An arginine on a loop of the target offers a binder both a charged side chain and a backbone available for hydrogen bonding. It belongs to the CbiT subunit of precorrin-6Y C5,15-methyltransferase (decarboxylating) from Bacillota, and the binder is a 121-residue nanobody. All structures and binding effects described here come from computed predictions rather than measurements.

Target sequence: MAMKLGLSDEAFIRGKAPMTKQEIRILTLVKAHIEADAIIYDIGAGTGSLSIEAARLAPAGHVYAIERKKEAVALIEANGAHFGLRNLSIIEAEAPEGIEALPAADVILIGGSGGHLEAILDCAARKLRRGGRLVLNCITVQTLAAALSYLHAHVDLYRYETIQVQVSRLRRVGPYDMAEAQNPIYIITCTKEA

Starting nanobody: QVQLQESGGGLVQAGGSLRLSCTTSGFTNSVGFLSWFRQAPGEEREFVGAILTKKDYTDYADSVKGRFTISRDNAKNTFYLQMNSLKTEDTAVYYCARSRELYGSGEGAVWGQGTQVTVSS

This is the structural model for those sequences.
């Protein structure tokens, strides 16, 4: 079965919880270098769009979605059922809690930290295999600064790159197409050296 | 192909209770939100509350929280809006809807025909 990356945002069941939008989701998952048997953590999974597409890319692997909010957990579960996934587990916890007992990861995705980014990164360093990929989506300048400070303090741990992505969609308004900008996102892609 | 039918509307005194039903037909095993909306004459359609089809997650508008409860009976393909402590401002046509989006306005939403609820003083 050929799995196509980049489901439309409208394909997902959507509530109040945040959702990684299509363009950022595509970039994040391509940069994650997901193999068919990968073990993947999705920390701060929100609505679960990254978890869903990661699970589709790793049919012989497994995705662990970590999320503390009840609505988000419900949305991830509903979306998993909607897409017929059997390789997705939901950990209702405030990261880094609930991660230590999981199998070692090939890929770790971080979409939200709840103010615990440094502790999450320390846990990720222990759980991610050598050569594994860590991908962070930073929306706020504070999160970006904290992530970069961590990487600078651990120069031998990760080789990394950072890009900024700005997406605008055109929406039809009467006879005109009007731009609607999305928040800029910084994507930090790390490869574990040690 | 998918159809929704409301029932249970009517006239009720303020402070009273009423239960609306929404029966679904033509459904496959779709997952999403089952929602209630209402619209008074000359007003915009307003979200009332929703329940996720295979989970016990619910959400309610602030104006009805604590007074209205959504429940479902999967065996009967029916979900309900229990309305207690009704106020005259609850007077509206009530619609049920099914959608992948919580607030019901997205692509592919299915709507019922509506049922009138009138709350007298």
């Amino acid at each position: 079965m050929a799995m196509k990356l980049g489901l439309s945002d409208e394909a997902f069941i959507r509530g109040k919880a945040p959702m990684t939008k299509q363009e950022i989701r595509i970039l994040t998952l391509v940069k994650a270098h997901i193999e068919a048997d990968a073990i993947i953590y999705d920390i701060g999974a929100g609505t679960g769009s990254l978890s869903i597409e990661a699970a589709r890319l790793a049919p012989a692997g497994h995705v662990y979605a970590i999320e503390r909010k009840k609505e988000a957990v419900a949305l991830i579960e509903a979306n998993g059922a909607h897409f017929g996934l059997r390789n997705l587990s939901i950990i209702e916890a405030e990261a880094p809690e609930g991660i230590e007992a999981l199998p070692a990861a090939d890929v770790i995705l971080i979409g939200g930290s709840g103010g615990h980014l440094e502790a999450i990164l320390d846990c990720a360093a222990r759980k991610l295999r050598r050569g594994g990929r860590l991908v962070l989506n930073c929306i706020t300048v504070q999160t970006l600064a904290a992530a970069l400070s961590y990487l600078h303090a651990h120069v031998d741990l990760y080789r990394y790159e950072t890009i900024q992505v700005q997406v605008s969609r055109l929406r039809r308004v009467g006879p005109y197409d009007m731009a609607e900008a999305q928040n800029p996102i910084y994507i930090i892609t790390c490869t574990k050296e040690a | 192909q998918v159809q929704l039918q409301e029932s249970g509307g009517g006239l009720v005194q303020a402070g009273g209770s009423l239960r609306l039903s929404c029966t679904t037909s033509g459904f496959t095993n779709s997952v999403g939100f089952l929602s209630w909306f209402r619209q008074a004459p000359g007003e915009e359609r307003e979200f009332v509350g929703a329940i996720l089809t295979k989970k016990d997650y619910t959400d309610y508008a602030d104006s009805v929280k604590g007074r209205f409860t959504i429940s479902r009976d999967n065996a009967k393909n029916t979900f309900y809006l229990q309305m207690n402590s009704l106020k005259t401002e609850d007077t509206a046509v009530y619609y049920c809807a099914r959608s992948r989006e919580l607030y019901g306005s997205g692509e592919g939403a299915v709507w019922g025909q509506g049922t009138q609820v009138t709350v007298s003083s």

At the start, the binder's CDR3 lies along the target loop, where R100 and L102 make backbone hydrogen bonds to that arginine, R14, and E101 pairs with its charge. In CDR1, V31 and F33 reach between target I13 and the helix bearing L75, A78 and H82. In CDR2, L52 and Y57 rest on that helix, while K55 and D59 form salt bridges with target E77 and K16.

## Candidate 1

With S30D, V31P, K54G and E101D, the modelled interaction gets stronger. S30 has no steady partner, whereas D30 lies against target H82 and hydrogen-bonds to it. P31 gives up valine's contact with target I13, keeps A78 and H82, and adds A81; its compact ring plausibly suits this alanine-rich surface.

Binder position 54 remains out of steady contact, D101 preserves the salt bridge to R14, and L52 gains target L75. No swap can be credited alone, and all four pass into the running best.

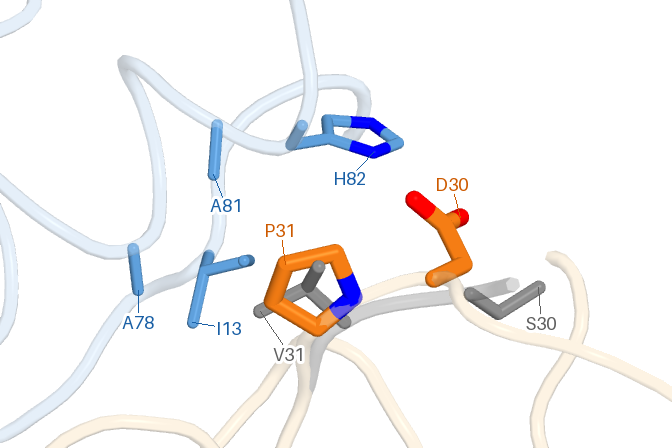
V31P and S30D beside target I13, A78, A81 and H82, with old side chains gray, new ones orange and target residues blue. Each close-up shows one of several predicted models, with close polar atoms joined by dashes; the text goes by what most predictions agree on, which may be fewer bonds.

## Candidate 2

G32A, Y57G, D59L and D101G make the modelled interaction much weaker, and the binder cannot be placed reliably. The swaps remove the acids that pair with target K16 and R14, along with the ring that rests on E71, and add a methyl group near I13. Lost charge pairing is a likely contributor.

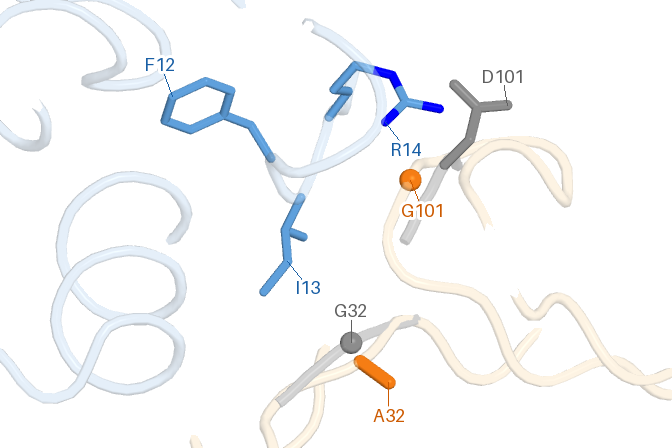
D101G and G32A, overlaid on the earlier pose, near target F12, I13 and R14.

## Candidate 3

This candidate combines D30L, F33L, Y57R and E107K, and its modelled interaction is far weaker. No dependable complex emerges, so only the old contacts offer clues. Leucine cannot reproduce the D30 hydrogen bond to target H82, and at position 33 it may cover target I13, G15 and L75 less well than an aromatic ring.

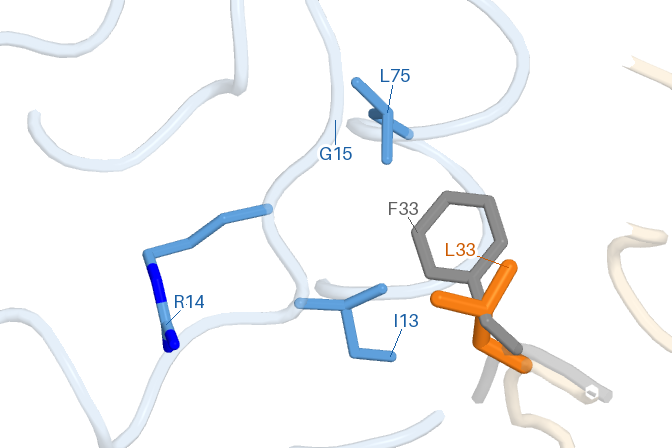
F33L, overlaid on the earlier pose, among target I13, R14, G15 and L75.

## Candidate 4

K55V in CDR2 and L102E in CDR3 strengthen the modelled interaction. V55 forfeits the salt bridge to target E77 but still touches E77 and A74, and adds A78. A short hydrophobic side chain seems a reasonable match for these alanines.

E102 keeps the backbone bond to target R14 while losing leucine's contacts with G15 and K16. An acid may suit this basic loop, although no new salt bridge appears. Elsewhere, binder E107 meets target E10, and the charge of binder R100 no longer sits close to R14. Both swaps are carried forward.

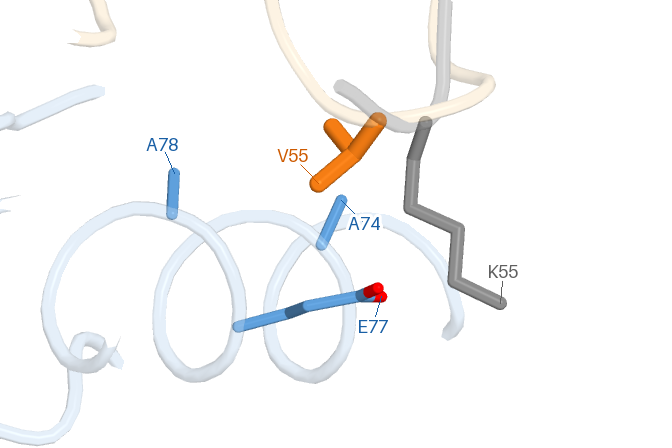
K55V against target A74, E77 and A78.

## Candidate 5

After V55I and E102S, the modelled interaction becomes much weaker. The local contacts do not explain this, since I55 touches the same helix residues and S102 keeps the backbone bond to target R14. Farther away, binder D30 loses H82 and L52 loses L75, although P31 gains I13 and R100 gains hydrogen bonds to H82 and the A11 backbone.

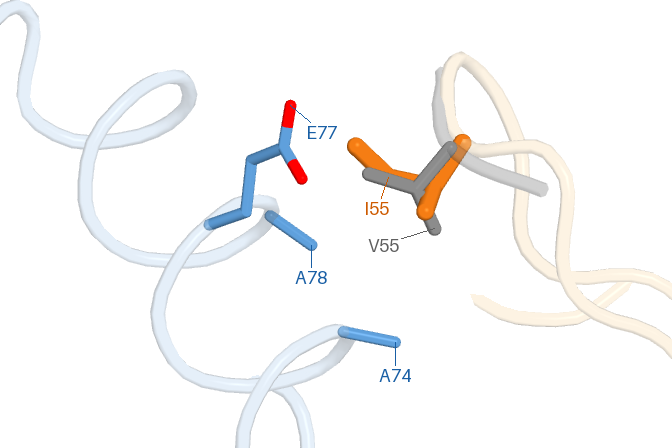
V55I against target A74, E77 and A78.

## Candidate 6

P31Y and E102W introduce large aromatic rings, and the modelled interaction weakens sharply. Y31 touches target A81 and H82, where proline touches A78 and H82. W102 retains the backbone bond and reaches target G15 and K16. Meanwhile, binder D30 loses H82 and V55 loses A74, suggesting that the added bulk shifts the binder on the helix.

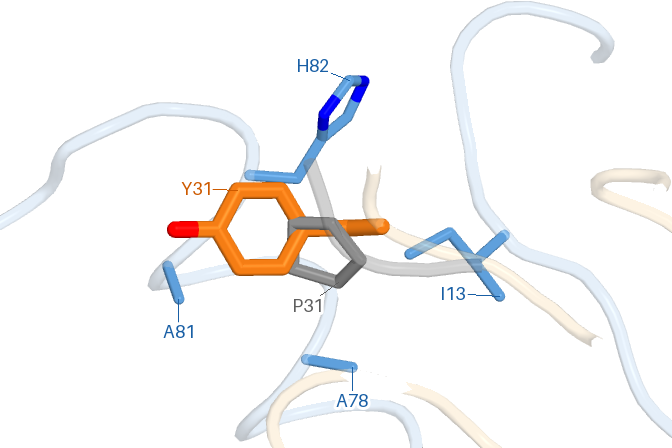
P31Y beside target I13, A78, A81 and H82.

## Candidate 7

A far weaker modelled interaction follows D30H, F33H, R100D and E102Q, with no trustworthy placement. In the running best, R100 lies along target F12 and I13 and donates a hydrogen bond to the E10 backbone. Aspartate is short, cannot donate that bond, and would bring negative charge toward E10. Histidine at 33 also offers target L75 a more polar partner.

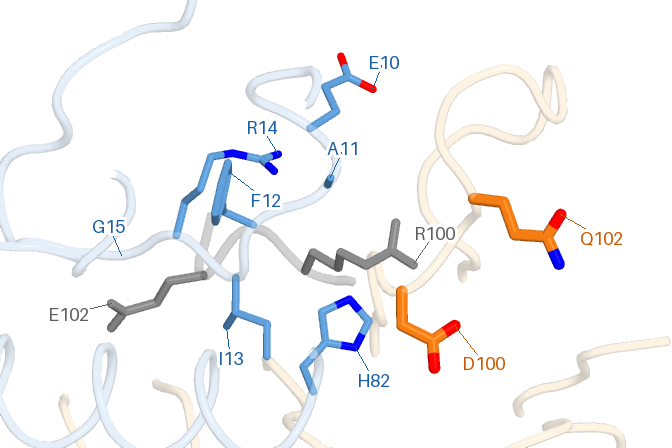
R100D and E102Q, overlaid on the earlier pose, along target E10 to G15.

## Candidate 8

D30L, L52Q, D59K and E102D greatly weaken the modelled interaction and leave the binding geometry uncertain. Glutamine puts a polar amide where L52 covers the nonpolar target residues A74, L75 and A78. Lysine at 59 would face target K16 with a like charge, and L30 cannot hydrogen-bond to H82 through its side chain. Any of these could contribute.

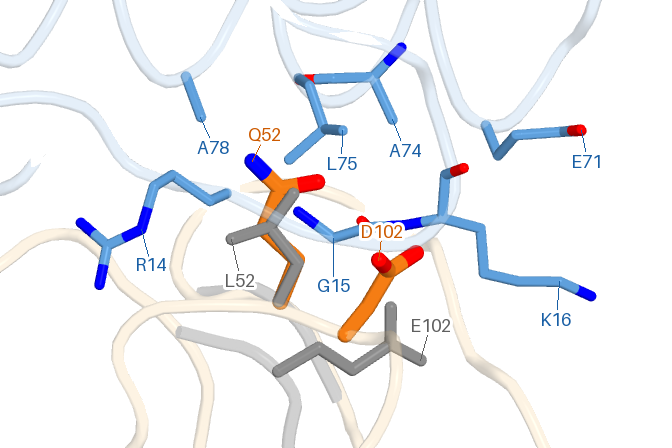
L52Q and E102D, overlaid on the earlier pose, near target R14, K16, A74, L75 and A78.

## Candidate 9

With D30T, F33T and R100D, the modelled interaction is much weaker, and no convincing arrangement is found. F33 and R100 both touch target I13 in the running best, so shortening them together probably uncovers this hydrophobic residue. Threonine may also fail to replace D30 at target H82.

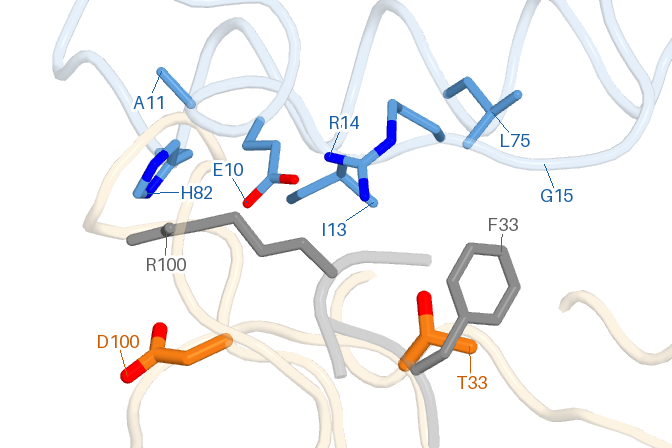
R100D and F33T, overlaid on the earlier pose, near target E10, I13, R14 and L75.

## Candidate 10

The CDR3 swaps R100W and E107Y make the modelled interaction weaker. W100 keeps the backbone bond to target R14 and the contacts with F12 and I13, adding A11 and H82 but losing the hydrogen bond to E10. Y107 only grazes target E10, where glutamate makes a backbone hydrogen bond despite the like charge.

Binder D30 also loses H82, and D101 loses its salt bridge to R14. The indole's broader coverage apparently does not offset these polar losses.

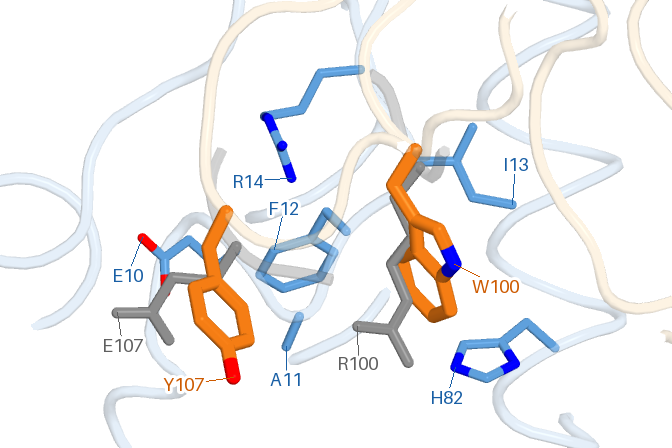
R100W and E107Y beside target E10 to R14 and H82.

## Candidate 11

P31T, D59K, R100K and E102R leave the modelled interaction far weaker and the complex poorly defined. The acids at binder positions 59 and 102 become bases beside target K16 and R14, which makes repulsion a plausible cause. The effects of replacing the proline and the arginine cannot be separated from it.

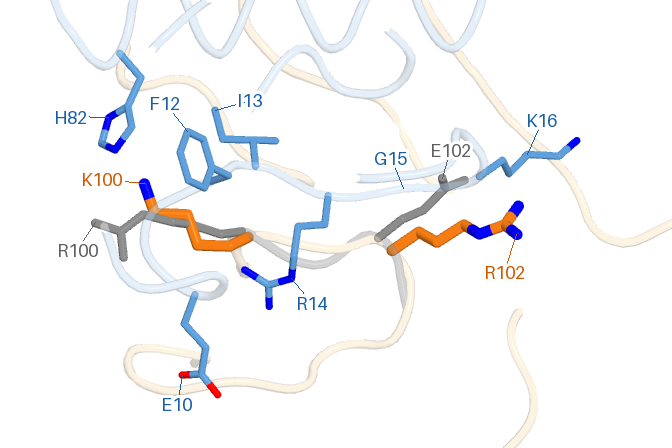
R100K and E102R, overlaid on the earlier pose, near target E10, I13, R14 and K16.

## Candidate 12

Under F33W, R100L and S105E, the modelled interaction grows stronger. W33 keeps target L75 and exchanges the I13 and G15 contacts for a hydrogen bond to the R14 backbone; its indole has an NH donor that phenylalanine lacks. L100 loses target F12 and the bond to E10, but covers A11 and I13 with a nonpolar side chain and retains the backbone bond to R14. E105, like serine, only brushes R14.

Binder Y103 now rests against target K16, while D59 keeps just its salt bridge there. D30 loses target H82, so that contact appears dispensable in this setting. The three swaps enter the running best together.

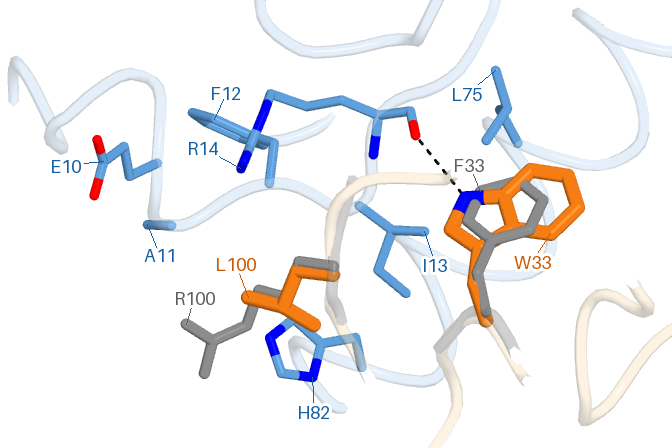
R100L and F33W among target A11, I13, R14 and L75.

## Candidate 13

G32M, W33A, L100R and G106K produce a much weaker modelled interaction, without a credible bound structure. Alanine removes the indole that links target L75 and the R14 backbone. Long side chains replace glycines near target I13 and E10, where room may be limited. Arginine at 100 is tolerated in earlier designs and seems a less likely cause.

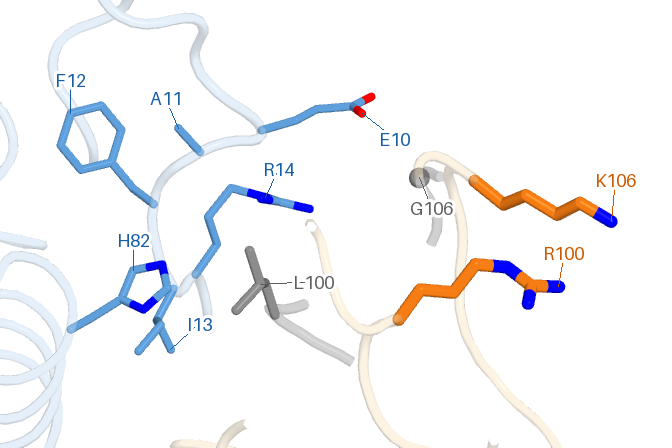
L100R and G106K, overlaid on the earlier pose, along target E10 to R14.

## Candidate 14

When G32S, Y57A and E102K are combined, the modelled interaction gets far weaker and the binder's position is unresolved. Alanine lacks the ring with which Y57 covers target E71 and A74. Lysine at 102 might relieve repulsion from target E71, but it also brings positive charge toward R14 and K16. Serine may crowd target I13.

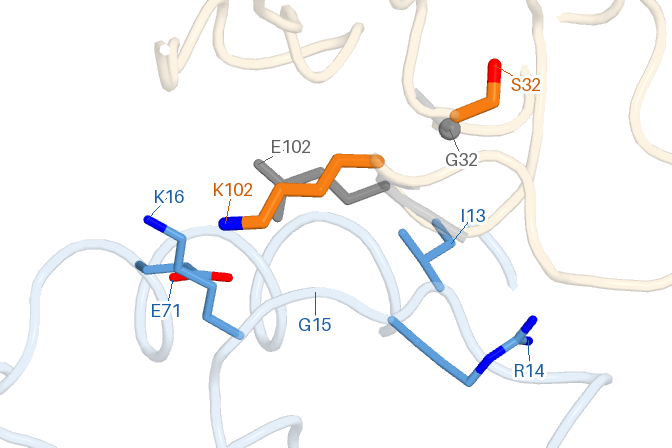
E102K and G32S, overlaid on the earlier pose, near target I13, R14, K16 and E71.

## Candidate 15

V55F, L100E and E105N weaken the modelled interaction. F55 keeps target E77 but trades A74 for A78. E100 holds target I13 and the backbone bond to R14 while losing A11, and a carboxylate is probably a poorer match for this nonpolar patch. N105 remains at the fringe of R14. A new hydrogen bond from binder Y57 to target E71 does not make up the difference.

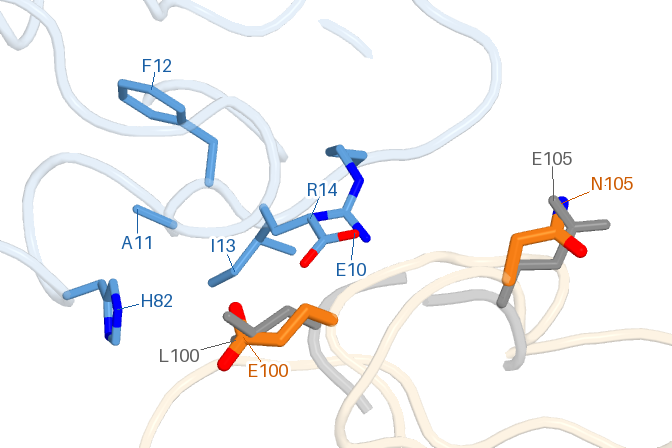
L100E and E105N beside target E10, A11, I13 and R14.

## Candidate 16

With P31K, Y57R, L100S and E107F, the modelled interaction weakens greatly, and no reliable geometry results. Flexible cations replace the P31 and Y57 rings that rest on the target helix, while serine offers little to target A11 and I13. Removing the like charge between binder E107 and target E10 evidently does not compensate.

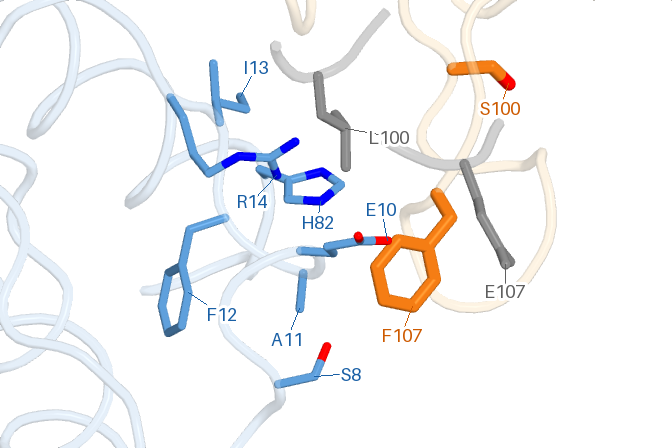
L100S and E107F, overlaid on the earlier pose, near target E10, A11 and I13.

## Candidate 17

Y57D and L100D make the modelled interaction much weaker, with no well-defined complex. Each replaces a packing side chain with a short acid, at 57 near target E71 and at 100 near target A11, I13 and the acidic E10. Lost nonpolar contact and charge repulsion are both plausible.

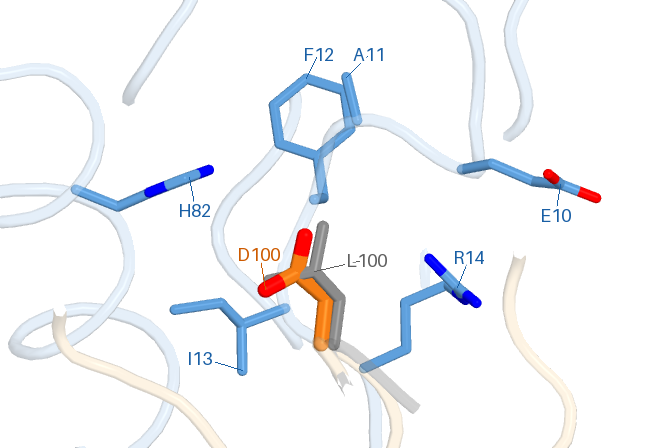
L100D, overlaid on the earlier pose, beside target E10, A11, I13 and R14.

## What the target favors

Candidate 12 is the best design overall, with a far stronger modelled interaction than the start and a confidently predicted interface. It carries S30D, V31P, F33W, K54G, K55V, R100L, E101D, L102E and S105E.

Final nanobody: QVQLQESGGGLVQAGGSLRLSCTTSGFTNDPGWLSWFRQAPGEEREFVGAILTGVDYTDYADSVKGRFTISRDNAKNTFYLQMNSLKTEDTAVYYCARSLDEYGEGEGAVWGQGTQVTVSS

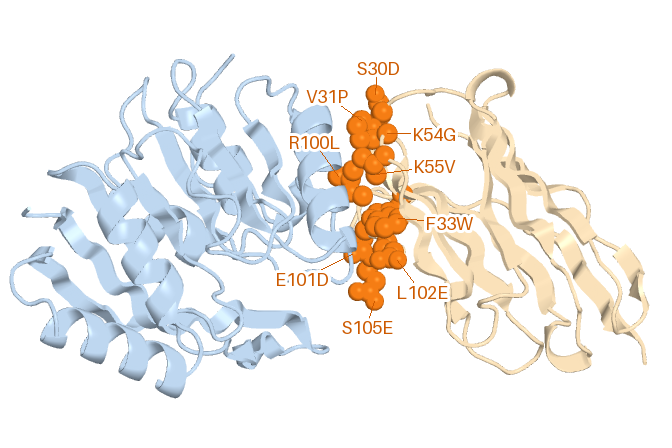
The final complex, with the target pale blue, the binder pale orange and side chains that differ from the start as orange spheres.

The predictions favor a binder that engages both the backbone and the charge of target R14. Binder positions 100 and 102 pair with that backbone, tryptophan at 33 bonds to it while touching L75, and an acid at 101 meets the side chain. Leucine at 100 covers target A11 and I13, while an acid at 59 and tyrosine at 103 engage K16.

On the target helix, the models favor compact nonpolar side chains, with binder P31, L52 and V55 over the alanine-rich face and the Y57 ring against E71 and A74.

They disfavor positive charge at binder positions 59 and 102, acids at 100, loss of the rings at 33 and 57, extra bulk at 31 and 55, and replacement of G32. Because every candidate changes several residues, these preferences are inferred from combinations and remain predictions.